Substitutions in a nanobody designed against an Ignavibacteria four helix bundle protein

The target is a four helix bundle protein from Ignavibacteria, and the sequence used here may be a single domain of it.

Target sequence: MDKQQLLNRTKIFALEIINFVSLLPNNNVGNIISRQILKSGTSIGANYRAACRAKSKDDFRYKIKIVEEEADETLYWLQLIFESKILTDVLVEKLIKEADELTAIFTSISKTSRNS

Starting nanobody (VHH), 126 residues: QVQLQESGGGLVAAGGSLRLSCAASGNISSIAMTGWYRQAPGKERELVASIFATGYTYYADSVKGRFTISRDNAKNTVYLAMASLKPEDTAVYYCAARTRPTGDSFTLSGDSYLYWGQGTQVTVSS

Structure prediction before any mutation:
């Protein structure tokens, strides 16, 4: 997967998260989780974009670590939504799979960047 | 409460086209997402396409480029235009609408806010 493909993939994921939160309940629990997942889910692409413009190898490694953490946090929120039964639509399962794949991708990039 | 009525299924030759309709009634202003799901014999139900109240659309990879979901707000109807149909598309197609839960509950079941139509059969002959 090249850089441009991953930039696009993370943007698509962010758009999916933005629309997905409209399905969460309009109450204290739903509004808190919506805010958290909106932040973490859109930050994956935003920080990867910044990593692609890094000014040094150290800057790149720092930003990729942030991307990895945001992807893993987003995975956590989606799992919590599904396991708490707040929302159990197959769309949530698709988003869990994508968040897990993105986490794995950025974990691999982070490990590779540490070896250089 | 939301009621959904599918129509437009039938028998079609491979490579053909079909348009499914999902007419919604009841508390339609509460609908946050309408989706088309399908279930072939012996397989799990899968999401095919969905359209959010915002107009944002989602498609399963297996139907991208061949299927189009759209909404006519004047008729409260969501459509699935299916083109380049394959025998693998043979299934019962279900319309489903998800409303956004409201209130002061922390343990709302997602199933309490998901409404299904009765399904329409699509059969694609080789």
């Amino acid at each position: 997967m090249d850089k441009q493909q991953l930039l696009n993939r993370t943007k698509i994921f962010a758009l999916e998260i933005i629309n997905f939160v409209s399905l969460l309940p309009n109450n204290n629990v739903g509004n808190i989780i919506s805010r958290q997942i909106l932040k973490s889910g859109t930050s994956i692409g935003a920080n990867y974009r910044a990593a692609c413009r890094a000014k040094s190898k150290d800057d790149f490694r720092y930003k990729i670590k942030i991307v990895e953490e945001e992807a893993d946090e987003t995975l956590y929120w989606l799992q919590l939504i599904f396991e708490s039964k707040i929302l159990t639509d197959v769309l949530v399962e698709k988003l869990i799979k994508e968040a897990d794949e993105l986490t794995a991708i950025f974990t691999s990039i982070s490990k590779t960047s540490r070896n250089s | 409460q939301v009621q959904l009525q599918e129509s437009g299924g039938g028998l079609v030759a491979a490579g053909g086209s079909l348009r499914l309709s999902c007419a919604a009634s009841g508390n339609i202003s509460s609908i946050a997402m309408t989706g088309w799901y399908r279930q072939a014999p012996g397989k799990e139900r899968e999401l095919v396409a969905s359209i959010f109240a915002t107009g944002y659309t989602y498609y399963a990879d297996s139907v991208k480029g061949r299927f189009t979901i759209s909404r006519d707000n004047a008729k409260n109807t969501v459509y699935l235009a299916m083109a380049s149909l394959k025998p693998e598309d043979t299934a019962v197609y279900y319309c489903a609408a998800r409303t956004r839960p409201t209130g002061d509950s922390f343990t709302l079941s997602g199933d309490s806010y998901l409404y299904w139509g009765q399904g329409t059969q699509v059969t694609v002959s080789s």

The site spans two stretches of the target. One runs along a helix bearing E16, N19 and L23, through the L24 to N27 loop and into the next helix. The other covers the K85 to D89 loop and the helical residues V90, L91 and K94. Residues are numbered sequentially along each chain, without an antibody numbering scheme.

All structures and binding changes described here are computed, and none has been checked by experiment. Each candidate is compared with the parent sequence, meaning the best design up to that point.

The first candidate carries R98H/D104Y in the nanobody's CDR3 loop, and its predicted binding is stronger. R98 forms a salt bridge with target D89 and lies against target L23 and L87. Histidine keeps L23, loses L87 and meets D89 with a hydrogen bond instead. D104 has no stable partner, whereas Y104 rests on target N27 and hydrogen bonds to N28. Nearby, backbone bonding to target N26 passes from binder P101 to G103 and S105. Neither substitution can be credited separately, and both enter the parent sequence.

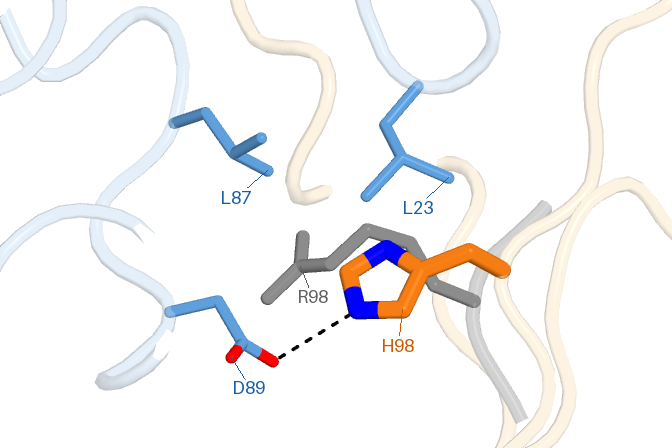
R98H beside target L23, L87 and D89, with the old side chain in gray, the new one in orange and target residues in blue. In every panel, a dashed line is a polar contact in that particular model; some don't hold up in repeat predictions, and the text doesn't count them.

G110A, also in CDR3, improves predicted binding. Glycine and alanine make the same main-chain hydrogen bond with target I86, so the contacts do not explain the gain. The added methyl group may steady the loop by restricting its backbone. A110 is carried forward.

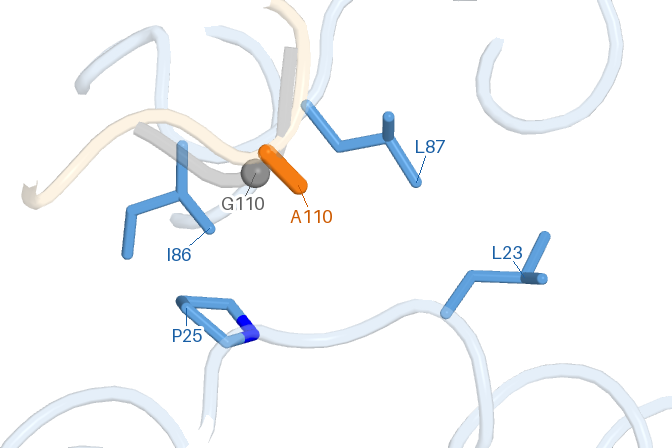
G110A with target L23, P25, I86 and L87.

With S105W in CDR3, predicted binding is much weaker. The serine residue uses its backbone to bond with target N26 and N27. Tryptophan instead lies against target V29, K85 and I86 and bonds to the backbone of S84. Although binder R100 gains contacts, G103 and T107 lose their bonds to target N26 and N27, and binder L108 leaves V29. The bulky ring seems to gain its partners by disrupting the loop's fit. The parent sequence keeps S105.

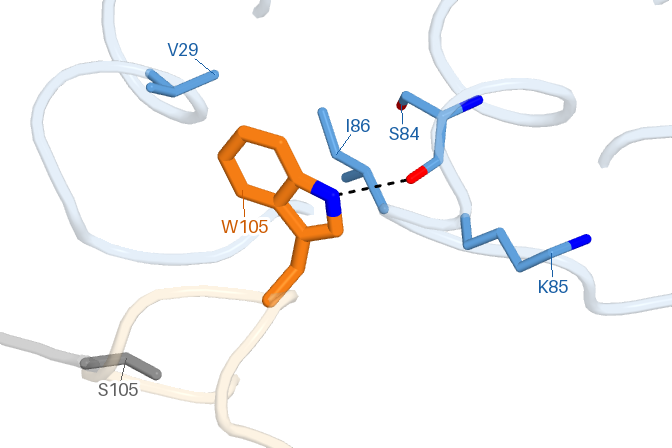
S105W with target V29, S84, K85 and I86, the old binder superimposed on the new pose.

Y58W in CDR2 leaves predicted binding essentially unchanged. Tryptophan retains the tyrosine's contact with target K94 and adds packing and a hydrogen bond to E16, while binder H98 loses its hydrogen bond to target D89. Gain and loss may cancel, and the substitution is not adopted.

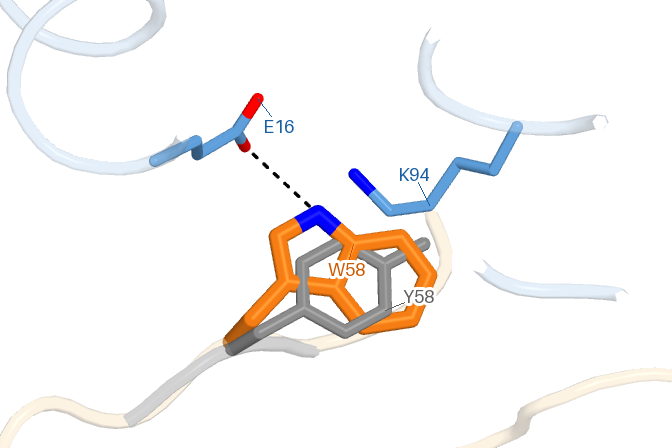
Y58W with target E16 and K94.

The next candidate, L114P in CDR3, has greatly reduced predicted binding. L114 only grazes target D89, yet with proline no reliable bound arrangement is predicted. Proline constrains the backbone and lacks an amide hydrogen, so a distorted CDR3 is a likelier cause than the loss of that faint contact. L114 stays.

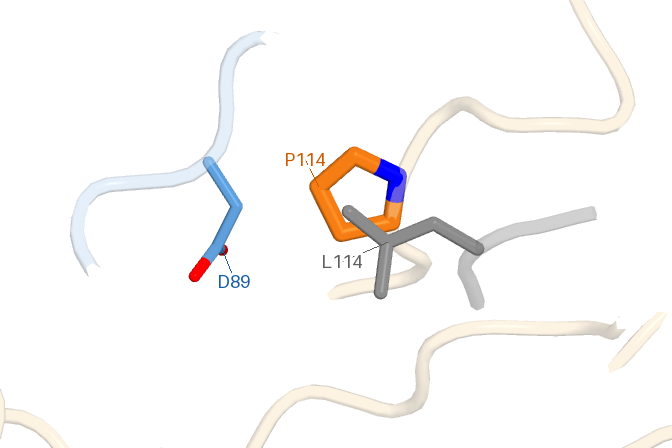
L114P with target D89.

F52S/S105T changes CDR2 and CDR3 together, and predicted binding is far weaker. In the parent sequence, F52 sits against target N19 and L23, while the S105 backbone bonds to target N26 and N27. The candidate cannot be placed on the target with confidence, so its contacts are unknown. Serine removes a broad nonpolar surface and threonine adds a branch beside the backbone, and either could be responsible. Neither is kept.

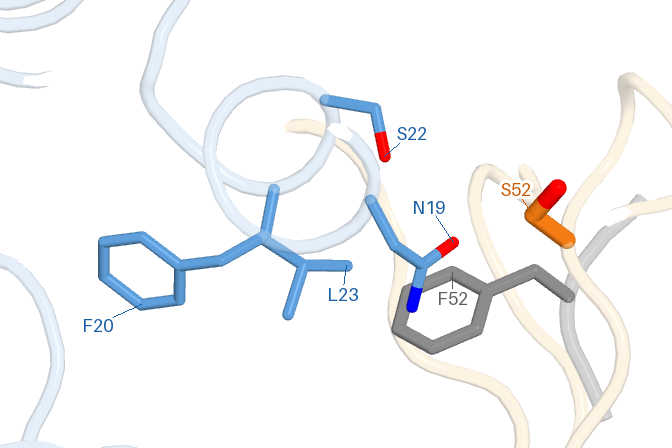
F52S with target N19, F20, S22 and L23.

Predicted binding is about the same with A32L in CDR1. Alanine lightly brushes target S22 and L23, and the longer leucine makes fuller contact with L23. There appears to be room for a larger side chain here but little reward for it, and the parent sequence retains A32.

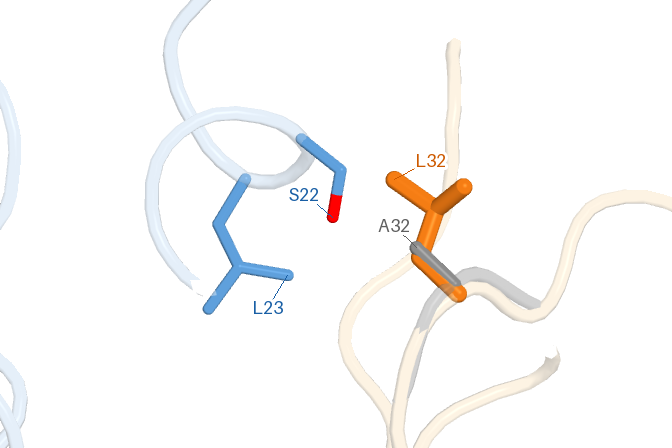
A32L with target S22 and L23.

A110V in CDR3 makes no appreciable difference to predicted binding. Valine preserves the main-chain bond with target I86 and adds nonpolar contact with P25 and L87. The extra packing may be offset by the cost of fitting a branched side chain. Alanine remains.

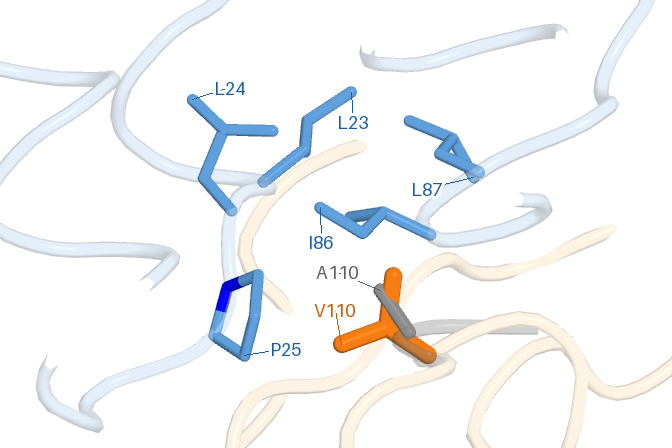
A110V with target L23, L24, P25, I86 and L87.

For T107S in CDR3, predicted binding is level with that of the parent sequence. Both residues bond to target N27 through their backbone, which suggests that the threonine methyl group is dispensable. Binder R100 picks up contacts with target S22 and N26, and binder S105 adds a bond to the N26 backbone, without evident benefit. T107 is retained.

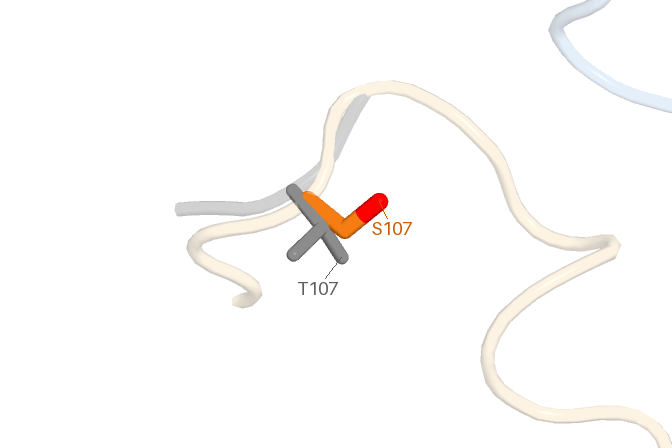
T107S, with no target residue near enough to be drawn.

A110L in CDR3 sharply reduces predicted binding. The main-chain bond with target I86 survives and leucine reaches target L24 and P25, but binder L108 loses its contact with I86. Since alanine improves on glycine and valine is tolerated, the likely explanation is a limited space that leucine overfills, displacing a neighbor. The substitution is dropped.

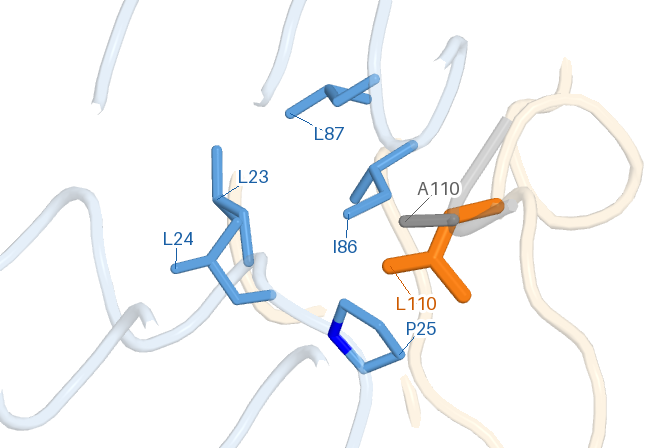
A110L with target L23, L24, P25, I86 and L87.

The candidate with S109A in CDR3 shows weaker predicted binding. The serine hydroxyl hydrogen bonds to the backbone of target K85, whereas alanine only skims K85 and I86. Because the two side chains differ by just that hydroxyl, the lost bond is the probable cause. Serine stays in the parent sequence.

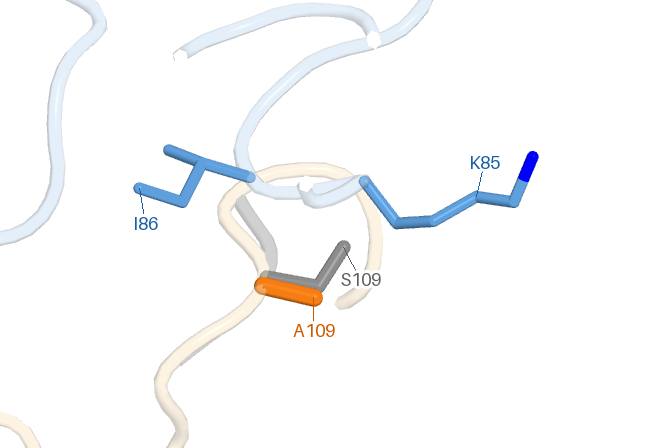
S109A with target K85 and I86.

With F52M in CDR2, predicted binding falls steeply. Phenylalanine presses against target N19 and L23, while the methionine candidate yields no trustworthy model of the complex. Methionine is nonpolar but flexible, so this position may need the flat, rigid shape of the ring as well as its hydrophobicity. F52 is kept.

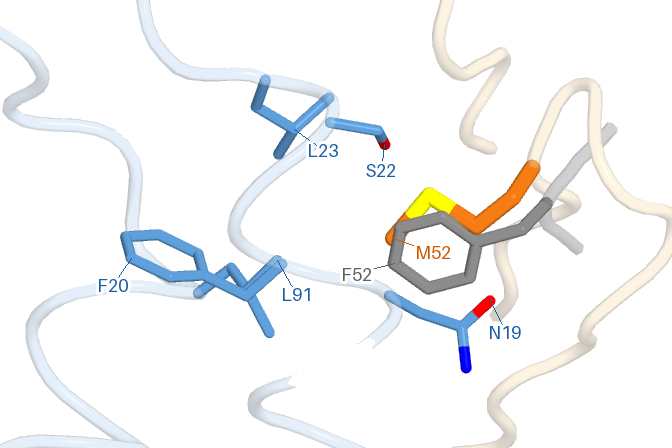
F52M with target N19, F20, S22, L23 and L91.

Y104W/S109A, both in CDR3, gives much weaker predicted binding. Y104 lies on target N27 and bonds to the N28 backbone, whereas tryptophan lies on N31 instead. A109 loses the serine's bond to target K85, and binder D111 loses its bond to the target T88 backbone, among other shifts. The drop exceeds that for S109A alone, which suggests that Y104W adds to the cost, although it is not tested by itself. Neither is carried forward.

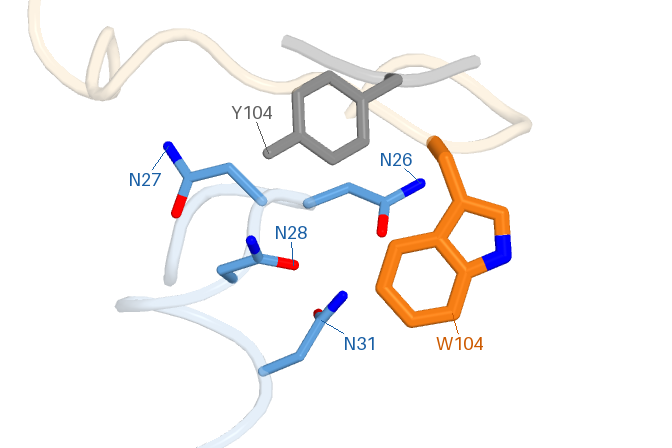
Y104W with target N26, N27, N28 and N31.

T54Y in CDR2 greatly weakens predicted binding. Threonine hydrogen bonds to target N19, while tyrosine finds no lasting contact with the target. Both carry a hydroxyl, but tyrosine holds it much farther from the backbone, probably out of position for N19. The parent sequence keeps T54.

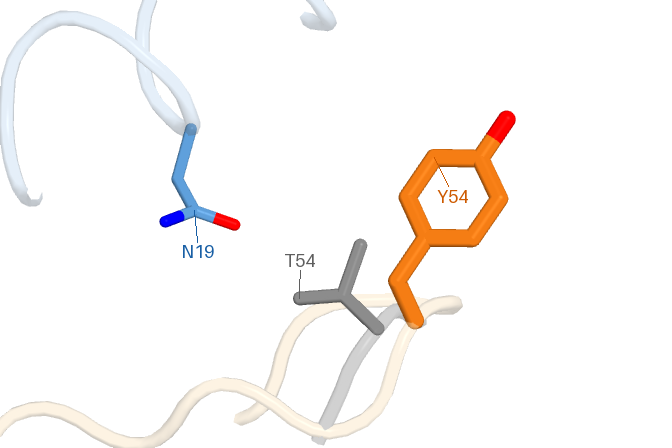
T54Y with target N19.

With Y58I in CDR2, predicted binding is improved. Tyrosine contacts target K94, whereas isoleucine fits against E16, L91 and K94, and binder F52 now also reaches target F20. Tryptophan touched E16 too without a net gain, so the advantage may come from a compact nonpolar side chain that reaches L91 and lets CDR2 settle more closely. I58 joins the parent sequence.

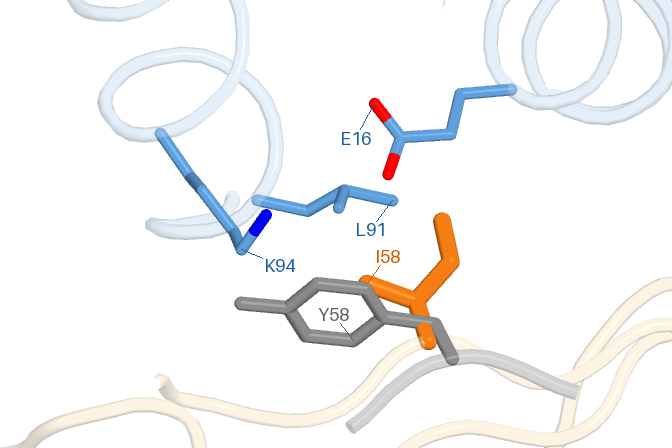
Y58I with target E16, L91 and K94.

F52L in CDR2 leaves predicted binding much reduced. The parent's ring lies against target N19, F20 and L23, and no dependable placement emerges for the leucine candidate. The same happens with methionine and with the candidate containing serine, which supports the inference that this patch needs the aromatic ring. F52 remains.

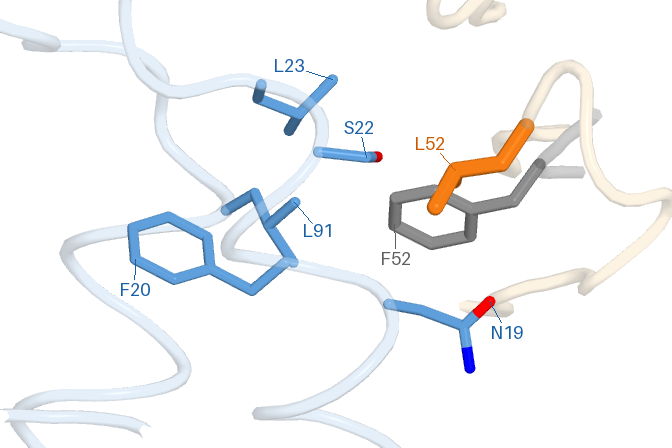
F52L with target N19, F20, S22, L23 and L91.

The best design overall is Y58I/R98H/D104Y/G110A. Its predicted binding is much stronger than that of the starting nanobody, and its interface is modelled with confidence.

Final sequence: QVQLQESGGGLVAAGGSLRLSCAASGNISSIAMTGWYRQAPGKERELVASIFATGYTIYADSVKGRFTISRDNAKNTVYLAMASLKPEDTAVYYCAAHTRPTGYSFTLSADSYLYWGQGTQVTVSS

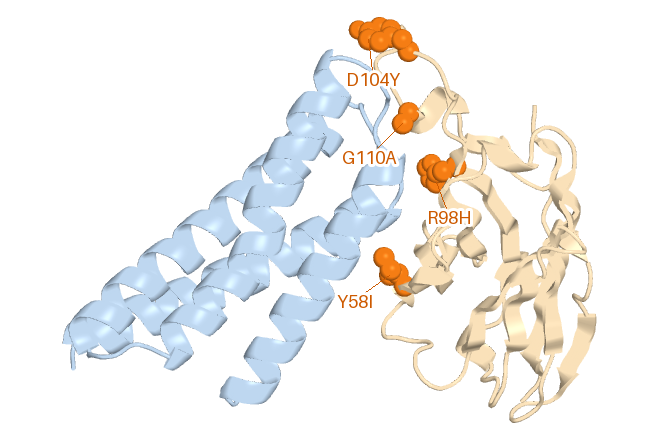
The whole final complex, with the target in pale blue, the binder in pale orange and the side chains that differ from the start as orange spheres.

On this target's helices, the predictions favor closely matched side chains from CDR2. These are phenylalanine at binder position 52 against target N19, F20 and L23, threonine at 54 to hydrogen bond with N19, and isoleucine in preference to an aromatic ring at 58, against E16, L91 and K94. Binder M33, Y37, L47 and Y56 also contact the target, but their preferences are untested.

On the target's loops, the predictions favor a CDR3 that preserves hydrogen bonds involving the backbone. Binder G103, S105 and T107 engage target N26 and N27, while binder S109, A110 and D111 engage target K85, I86 and T88. The preferred residues are serine at 105 and 109, threonine or serine at 107, and alanine or valine at 110. Binder H98, near target D89, and Y104, on target N27, are favored as a pair.

The predictions argue against excess bulk at binder positions 54, 105 and 110, proline at 114, and removal of the F52 ring or the S109 hydroxyl. Added contacts alone often leave predicted binding unchanged, and they can accompany a large loss when the existing fit is disturbed.